Q: What is the target, and where does the binder sit?

A: It is a CYTH domain-containing protein from Pentatominae, possibly just one domain of it. The binder, a nanobody, is modelled against a site made of strands, helices and loops. All structures and outcomes here come from computation, not experiment.

Q: Number each chain sequentially. The target is: MSVNKRNIEIKACIKDITELLEKVKSHSDTKEEIIRQEDHFFNAIHGRLKLRILEDDKAQLICYERDDRAGPKLSKYSIALCEDAENMKTVLSTSLGIKGSVKKTRHLFFIKNTRIHVDEVENLGDFIEFEVVLDENQTEEDGKTVAYDLMKLLGVHESDLICGAYMDMILSTKT

The starting nanobody is: DVQLVESGGGLVQPGGSLRLSCAASESNFSKYLRAWYRQGPGEQRELVAVITGDGSTNYADSVKGRFTISRDNAKNMVYLLMSNLRPEDTAVYYCNRNGLDPWGQGTQVTVSS

This is the structural model for those sequences.
């Protein structure tokens, strides 16, 4: 069982993933970590529910709210760690039904208190996400300021956020 | 760099049909979601239809049931079949993969009696 976290998140579309990865690498505090993920989305009475299958047969059951507005926004989610990914998928699929699945390759970096995800999403395209992790002393506005500063540093423009929000909105009826 | 060439627009009467085509020069065509946008006079571009690399589709409510997006990954082509056209469908139509530069010149669709 994982704990709830407070994040300020943005999502944007990427024009040139090679160029963006070079920029992120040059500012990153950490070495690149590459994670393959397979997200399966299920019908839920409240919020959104997905099973994220990772490499090494690890999985995460994630409950979250989707806010498809553009720009930095507060995100709340709950995560339960799971070890039997295939049976969990079968149980959830049988009981709830699968709405859809998404496969991605995630390039993970950190810049200070911010997780940077550069995602290659099969059949959809390439996306960057910032997850500014707020500590107890930071307000939402502190986190939004960090997010906007990182956008400028990495060359992520407001129109890129609008694209990400549109894609989330259009695909949310599927997932 | 990516080049996008839209074609197939024209003048048509209400209730008519047109088929738009988009040629993309991108080497990773099938990797990406493809989309049609439109921009009417004095309006912002709006998303009309999307198709994923593996063929799943979604449509704006205003065109659902009348427009069909399709793709040919072998030819790097995206199509928009527009049926039962209305005057409010008058716009320049553009194809794009994620709503960002570069944009093609677009193709004009005019629906008038």
């Amino acid at each position: 069982m994982s704990v709830n976290k407070r994040n300020i998140e943005i999502k944007a579309c990427i024009k040139d993933i090679t160029e963006l990865l070079e920029k992120v690498k040059s500012h990153s505090d950490t070495k690149e970590e590459i994670i393959r993920q397979e997200d399966h989305f299920f019908n839920a009475i409240h919020g959104r529910l997905k099973l994220r299958i990772l490499e090494d047969d690890k999985a995460q059951l994630i409950c979250y709210e989707r806010d498809d507005r553009a720009g930095p926004k507060l995100s709340k989610y709950s995560i339960a760690l799971c070890e039997d990914a295939e049976n969990m998928k079968t149980v959830l699929s049988t009981s709830l039904g699968i709405k859809g699945s998404v496969k991605k390759t995630r390039h993970l970096f950190f810049i200070k208190n911010t997780r940077i995800h550069v995602d290659e999403v099969e059949n959809l395209g390439d996306f960057i996400e910032f997850e500014v992790v707020l500590d107890e002393n930071q307000t939402e506005e502190d986190g939004k300021t960090v997010a906007y500063d990182l956008m400028k540093l990495l060359g992520v423009h407001e129109s890129d956020l609008i694209c990400g929000a549109y894609m989330d909105m259009i695909l949310s009826t599927k997932t | 760099d990516v080049q996008l060439v839209e074609s197939g627009g024209g003048l048509v009467q209400p209730g008519g049909s047109l088929r738009l085509s988009c040629a993309a020069s991108e080497s990773n065509f099938s990797k990406y979601l493809r989309a049609w946008y439109r921009q009417g006079p004095g309006e912002q571009r709006e998303l009309v239809a999307v198709i994923t690399g593996d063929g799943s589709t979604n449509y704006a409510d205003s065109v659902k049931g009348r427009f069909t997006i399709s793709r040919d990954n072998a030819k790097n082509m995206v199509y928009l079949l527009m049926s039962n056209l209305r005057p409010e469908d008058t716009a320049v139509y553009y194809c794009n993969r994620n709503g960002l530069d570069p944009w093609g010149q677009g193709t004009q669709v005019t629906v008038s009696s």

Each variant builds on the incumbent, the best design so far. Imagine changing D to T at position 54, T to S at 57 and G to H at 99. How does affinity compare?

A: Predicted affinity is higher, and this becomes the incumbent. In CDR3, G99 only grazes the target, whereas H99 rests against target I162 and Y166 and hydrogen-bonds to the backbone of target S159. In CDR2, S57 gains a backbone hydrogen bond with target K174, while T54 loses the aspartate's bonds to target N123. No single change can take the credit.

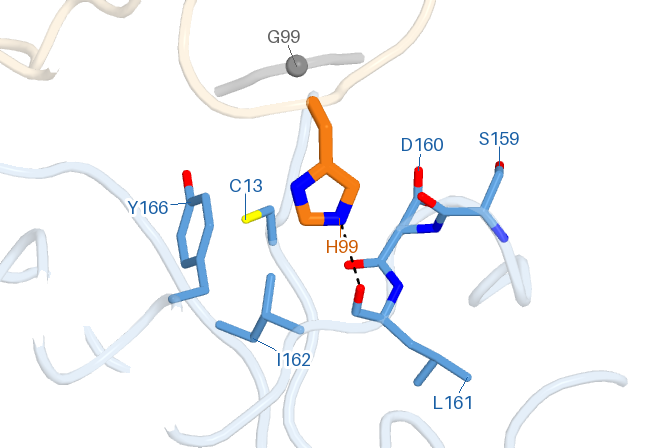
G to H at position 99, old side chain gray and new orange, with target residues including S159, I162 and Y166 in blue. In every panel, a dashed line is a polar contact in that particular model; the description keeps to bonds found in a majority of the models.

Q: Does binding get worse or better with Y to H at position 59?

A: Neither, by prediction, so the incumbent stays. Either ring only brushes target M169, suggesting that this CDR2 position is peripheral.

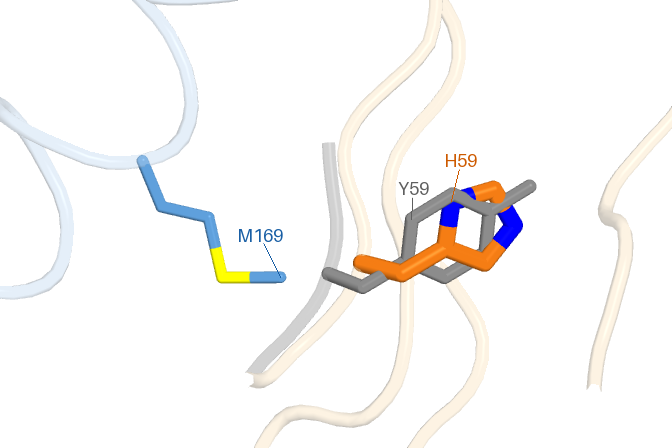
Y to H at position 59, beside target M169.

Q: Might D to S at position 101 bind more poorly?

A: No, it is predicted to bind better, and it is carried forward. The CDR3 aspartate makes scant contact with target K15 and S159. Serine forms backbone hydrogen bonds with target K15 and D160, and also bonds to D160 through its side chain. Removing a negative charge near that acidic residue plausibly helps, although binder N58 and H99 each give up a hydrogen bond.

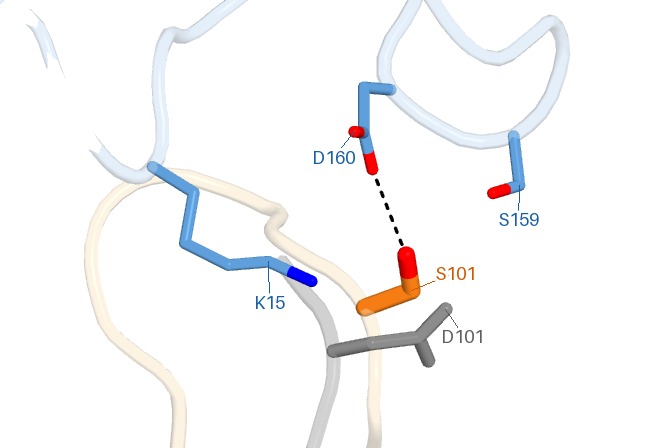
D to S at position 101, with target K15, S159 and D160.

Q: With Y to L at position 59, R to K at 97 and S to F at 101, does the binder become less sticky?

A: Yes, far less sticky in the prediction, and the incumbent stands. No reliable placement emerges, so the new contacts are unknown. Phenylalanine lacks the hydroxyl that S101 offers target D160, and lysine may not reproduce R97's bond to the backbone of target K15.

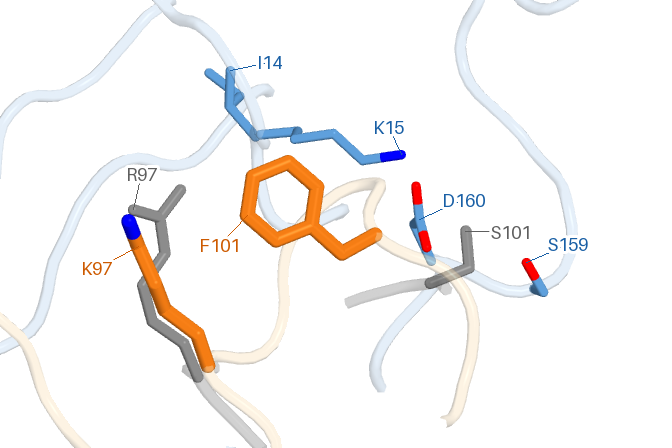
S to F at position 101 and R to K at 97, laid onto the earlier pose near target K15 and D160.

Q: Choose a label for S to T at position 56, N to D at 58 and S to F at 101: beneficial, detrimental or neutral.

A: Strongly detrimental, as computed, with the binder's position uncertain. In the incumbent, S56 lies against target T173, K174 and T175, and N58 bonds to the backbone of target M169. Aspartate cannot donate a hydrogen bond as asparagine does, but phenylalanine at 101 could equally be responsible.

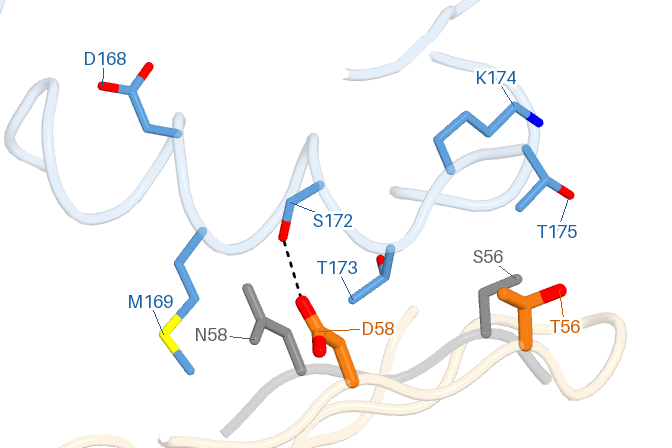
N to D at position 58 and S to T at 56, near target M169, T173 and K174.

Q: How would affinity compare after V to P at position 50, R to S at 97 and L to F at 100?

A: Much lower affinity is predicted, without a dependable structure. The incumbent's V50 touches target M169 and I170, while its L100 nestles against target C13, I14, K15 and D160. Proline may distort the backbone, serine may fall short of arginine's reach, and phenylalanine may crowd the leucine's space.

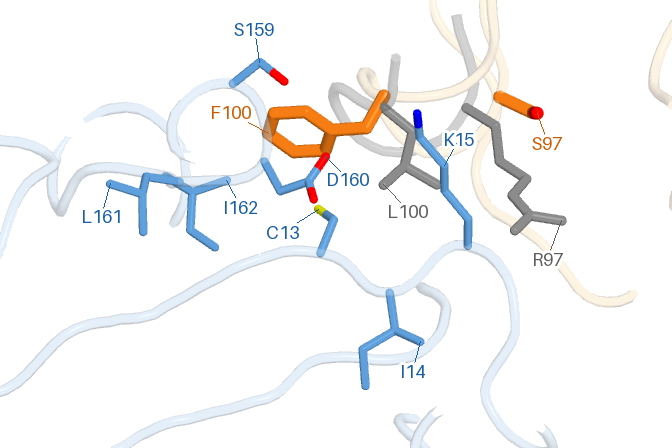
L to F at position 100 and R to S at 97, near target C13, K15 and D160.

Q: Is binding worse or better with N to L at position 58, Y to F at 59 and S to P at 101?

A: Far worse, the prediction says, and how it would sit is unclear. Binder Y59 has little contact to lose, but N58 and S101 both hydrogen-bond to the target, so their nonpolar replacements are the likelier causes.

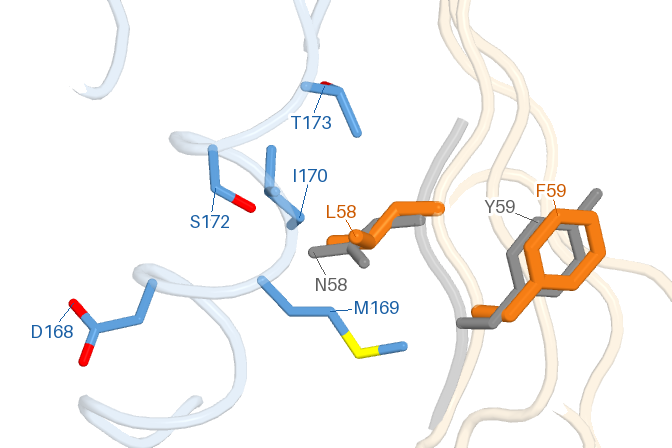
N to L at position 58 and Y to F at 59, near target M169, S172 and T173.

Q: Might Y to E at position 32 weaken binding?

A: Yes, poorer binding is expected. The CDR1 tyrosine lies against target G125, whereas glutamate merely skims target N123. Binder K31 loses its salt bridge to target D126, and binder L33 its backbone bond to target L124. A ring probably suits the exposed glycine better than an acid placed near D126.

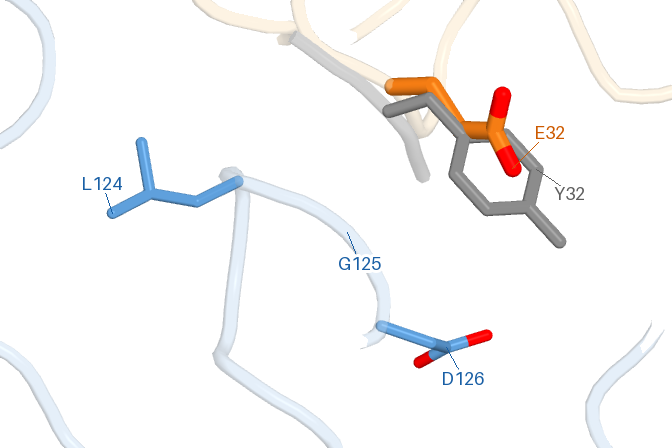
Y to E at position 32, with target L124, G125 and D126.

Q: Does T to D at position 54 make the binder less sticky?

A: No, it is predicted to be far stickier, and becomes the incumbent. Threonine only leans on target N123; the restored aspartate also hydrogen-bonds to it, as suits a carboxylate facing an amide. Binder N58 and H99 regain bonds to the backbones of target S172 and S159, and binder N98 gains contact with target Y166. The first variant therefore probably improved despite its threonine.

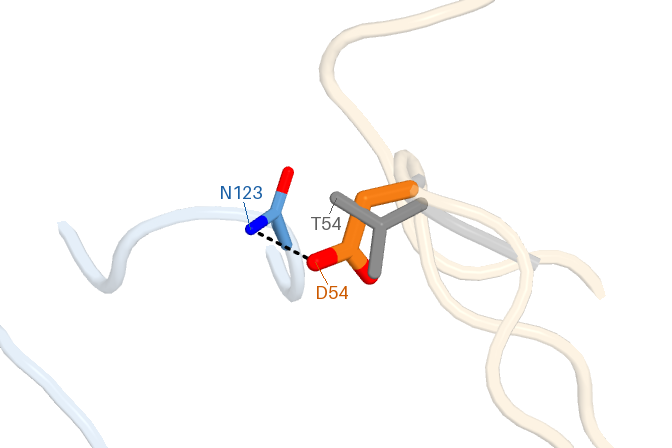
T to D at position 54, beside target N123.

Q: Which label fits L to I at position 33, G to Y at 53 and S to L at 101?

A: Highly detrimental in the prediction, with no trustworthy arrangement of the pair. Binder L33 and G53 bond backbone to backbone with target L124 and N123. Branching or bulk so close to the main chain could disturb that pairing, and S101's hydroxyl disappears too.

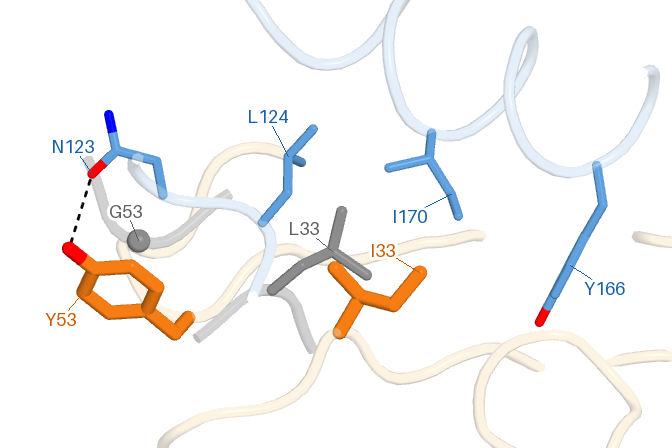
L to I at position 33 and G to Y at 53, near target N123, L124 and I170.

Q: Imagine T to L at position 52, N to P at 58 and R to L at 97. What happens to affinity?

A: Computed affinity is much lower, and the new contacts are unresolved. In the incumbent, T52 sits against target L124 and T173, N58 bonds to the target backbone at M169 and S172, and R97 does so at I14 and K15. Nonpolar side chains cannot make those bonds, which may explain the drop.

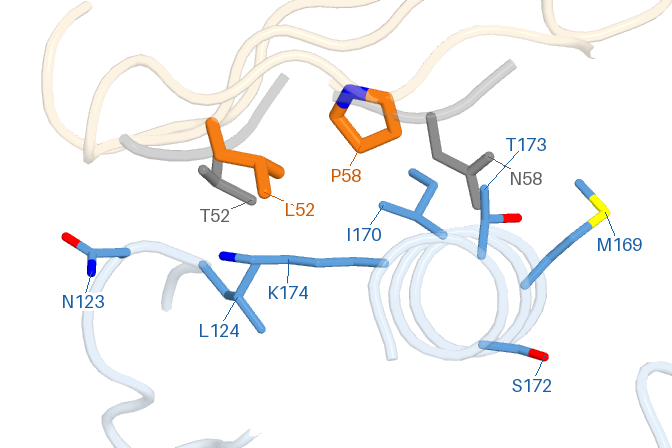
N to P at position 58 and T to L at 52, near target L124, M169 and T173.

Q: Is L to H at position 100 worse or better?

A: Far worse, as modelled. Histidine keeps the leucine's contacts with target C13 and K15 but loses I14 and D160, and binder S101 loses its backbone bond to target K15. A flat, polar ring seems a poor substitute for a branched hydrocarbon here.

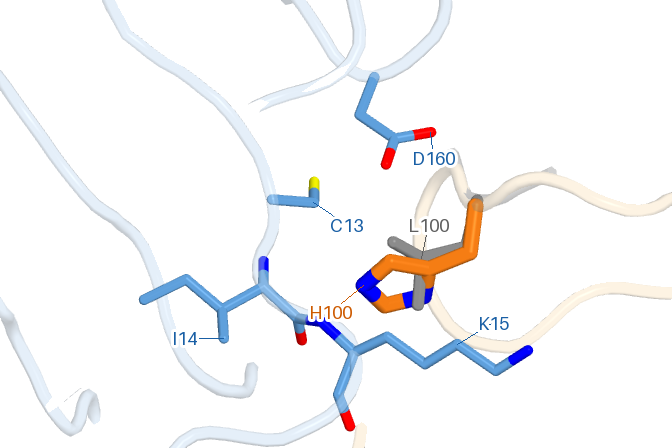
L to H at position 100, with target C13, I14, K15 and D160.

Q: Might D to Y at position 54, L to R at 100 and S to L at 101 bind more poorly?

A: Yes, much poorer binding is expected, with no clear docking position. The variant replaces the side chains that bond to target N123 and D160, and puts a charge where leucine fits. Any of these could hurt.

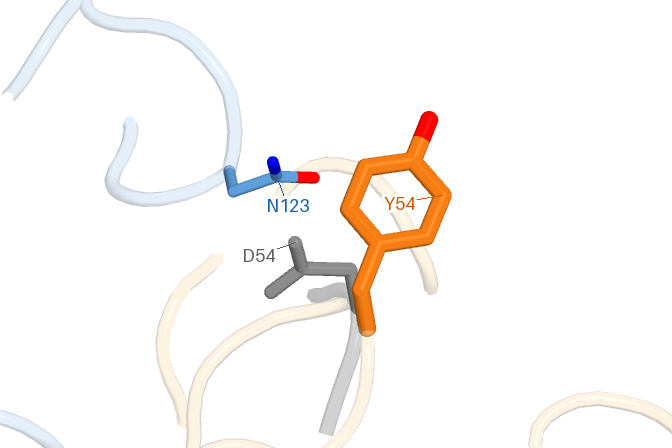
D to Y at position 54, laid onto the earlier pose beside target N123.

Q: Is the binder less sticky with L to W at position 33, T to L at 52 and G to Q at 53?

A: Yes, far less by prediction, and its placement is doubtful. All three original residues lie against target N123 or L124, and each replacement is larger, so crowding is a reasonable guess.

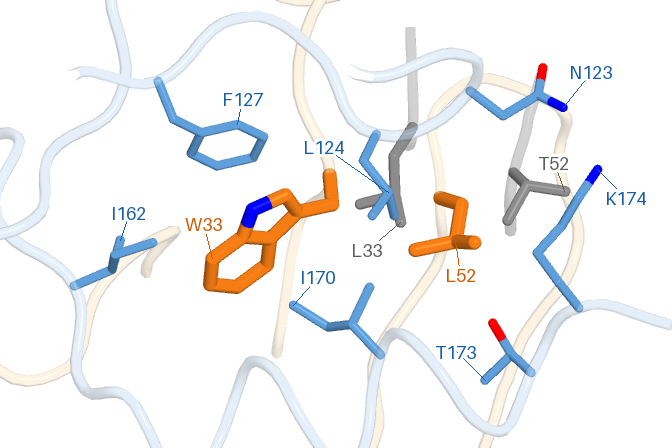
L to W at position 33 and T to L at 52, near target L124, I170 and T173.

Q: Is L to A at position 100 beneficial, detrimental or neutral?

A: Severely detrimental, as computed. Of the leucine's target partners, alanine reaches only C13. The binder shifts, its L33 leaving target I170 and its framework L47 leaving target Y166 and M169. Leucine's bulk appears to help seat the whole interface.

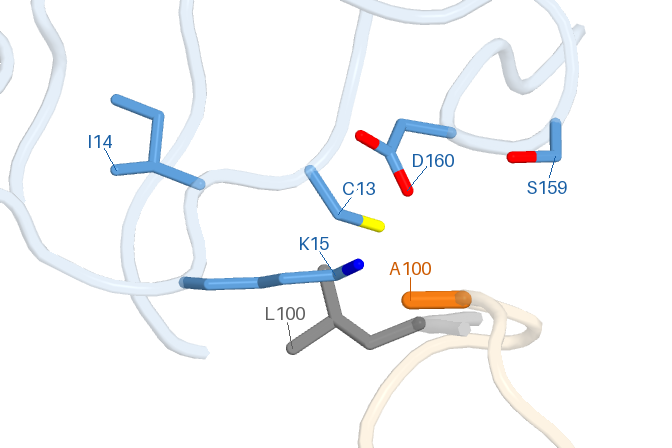
L to A at position 100, with target C13, I14, K15 and D160.

Q: Which design is best overall?

A: The one with T to S at position 57, G to H at 99 and D to S at 101, predicted to bind far better than the start, with a confidently modelled interface: DVQLVESGGGLVQPGGSLRLSCAASESNFSKYLRAWYRQGPGEQRELVAVITGDGSSNYADSVKGRFTISRDNAKNMVYLLMSNLRPEDTAVYYCNRNHLSPWGQGTQVTVSS

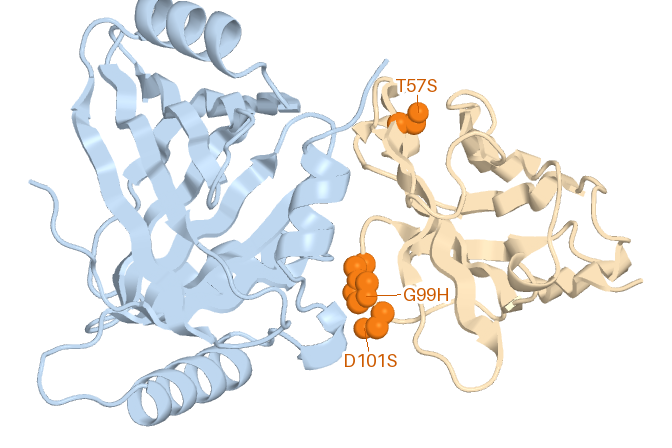
The final complex, target pale blue and binder pale orange, with side chains that differ from the start as orange spheres.

Q: What does this target want from a binder?

A: The predictions most clearly favor leucine at 100 against target C13 to K15, a small neutral hydroxyl at 101 beside target D160, aspartate at 54 for target N123, and tyrosine rather than glutamate at 32 over target G125.

On the weaker evidence of combined changes, they favor binder S57 and H99, the hydrogen-bond donors N58 and R97, hydrophobic L33 and V50, and compact T52 and G53. They disfavor a smaller or polar side chain at 100 and an acid at 101, and probably also nonpolar residues at 101 or extra bulk facing target N123 and L124.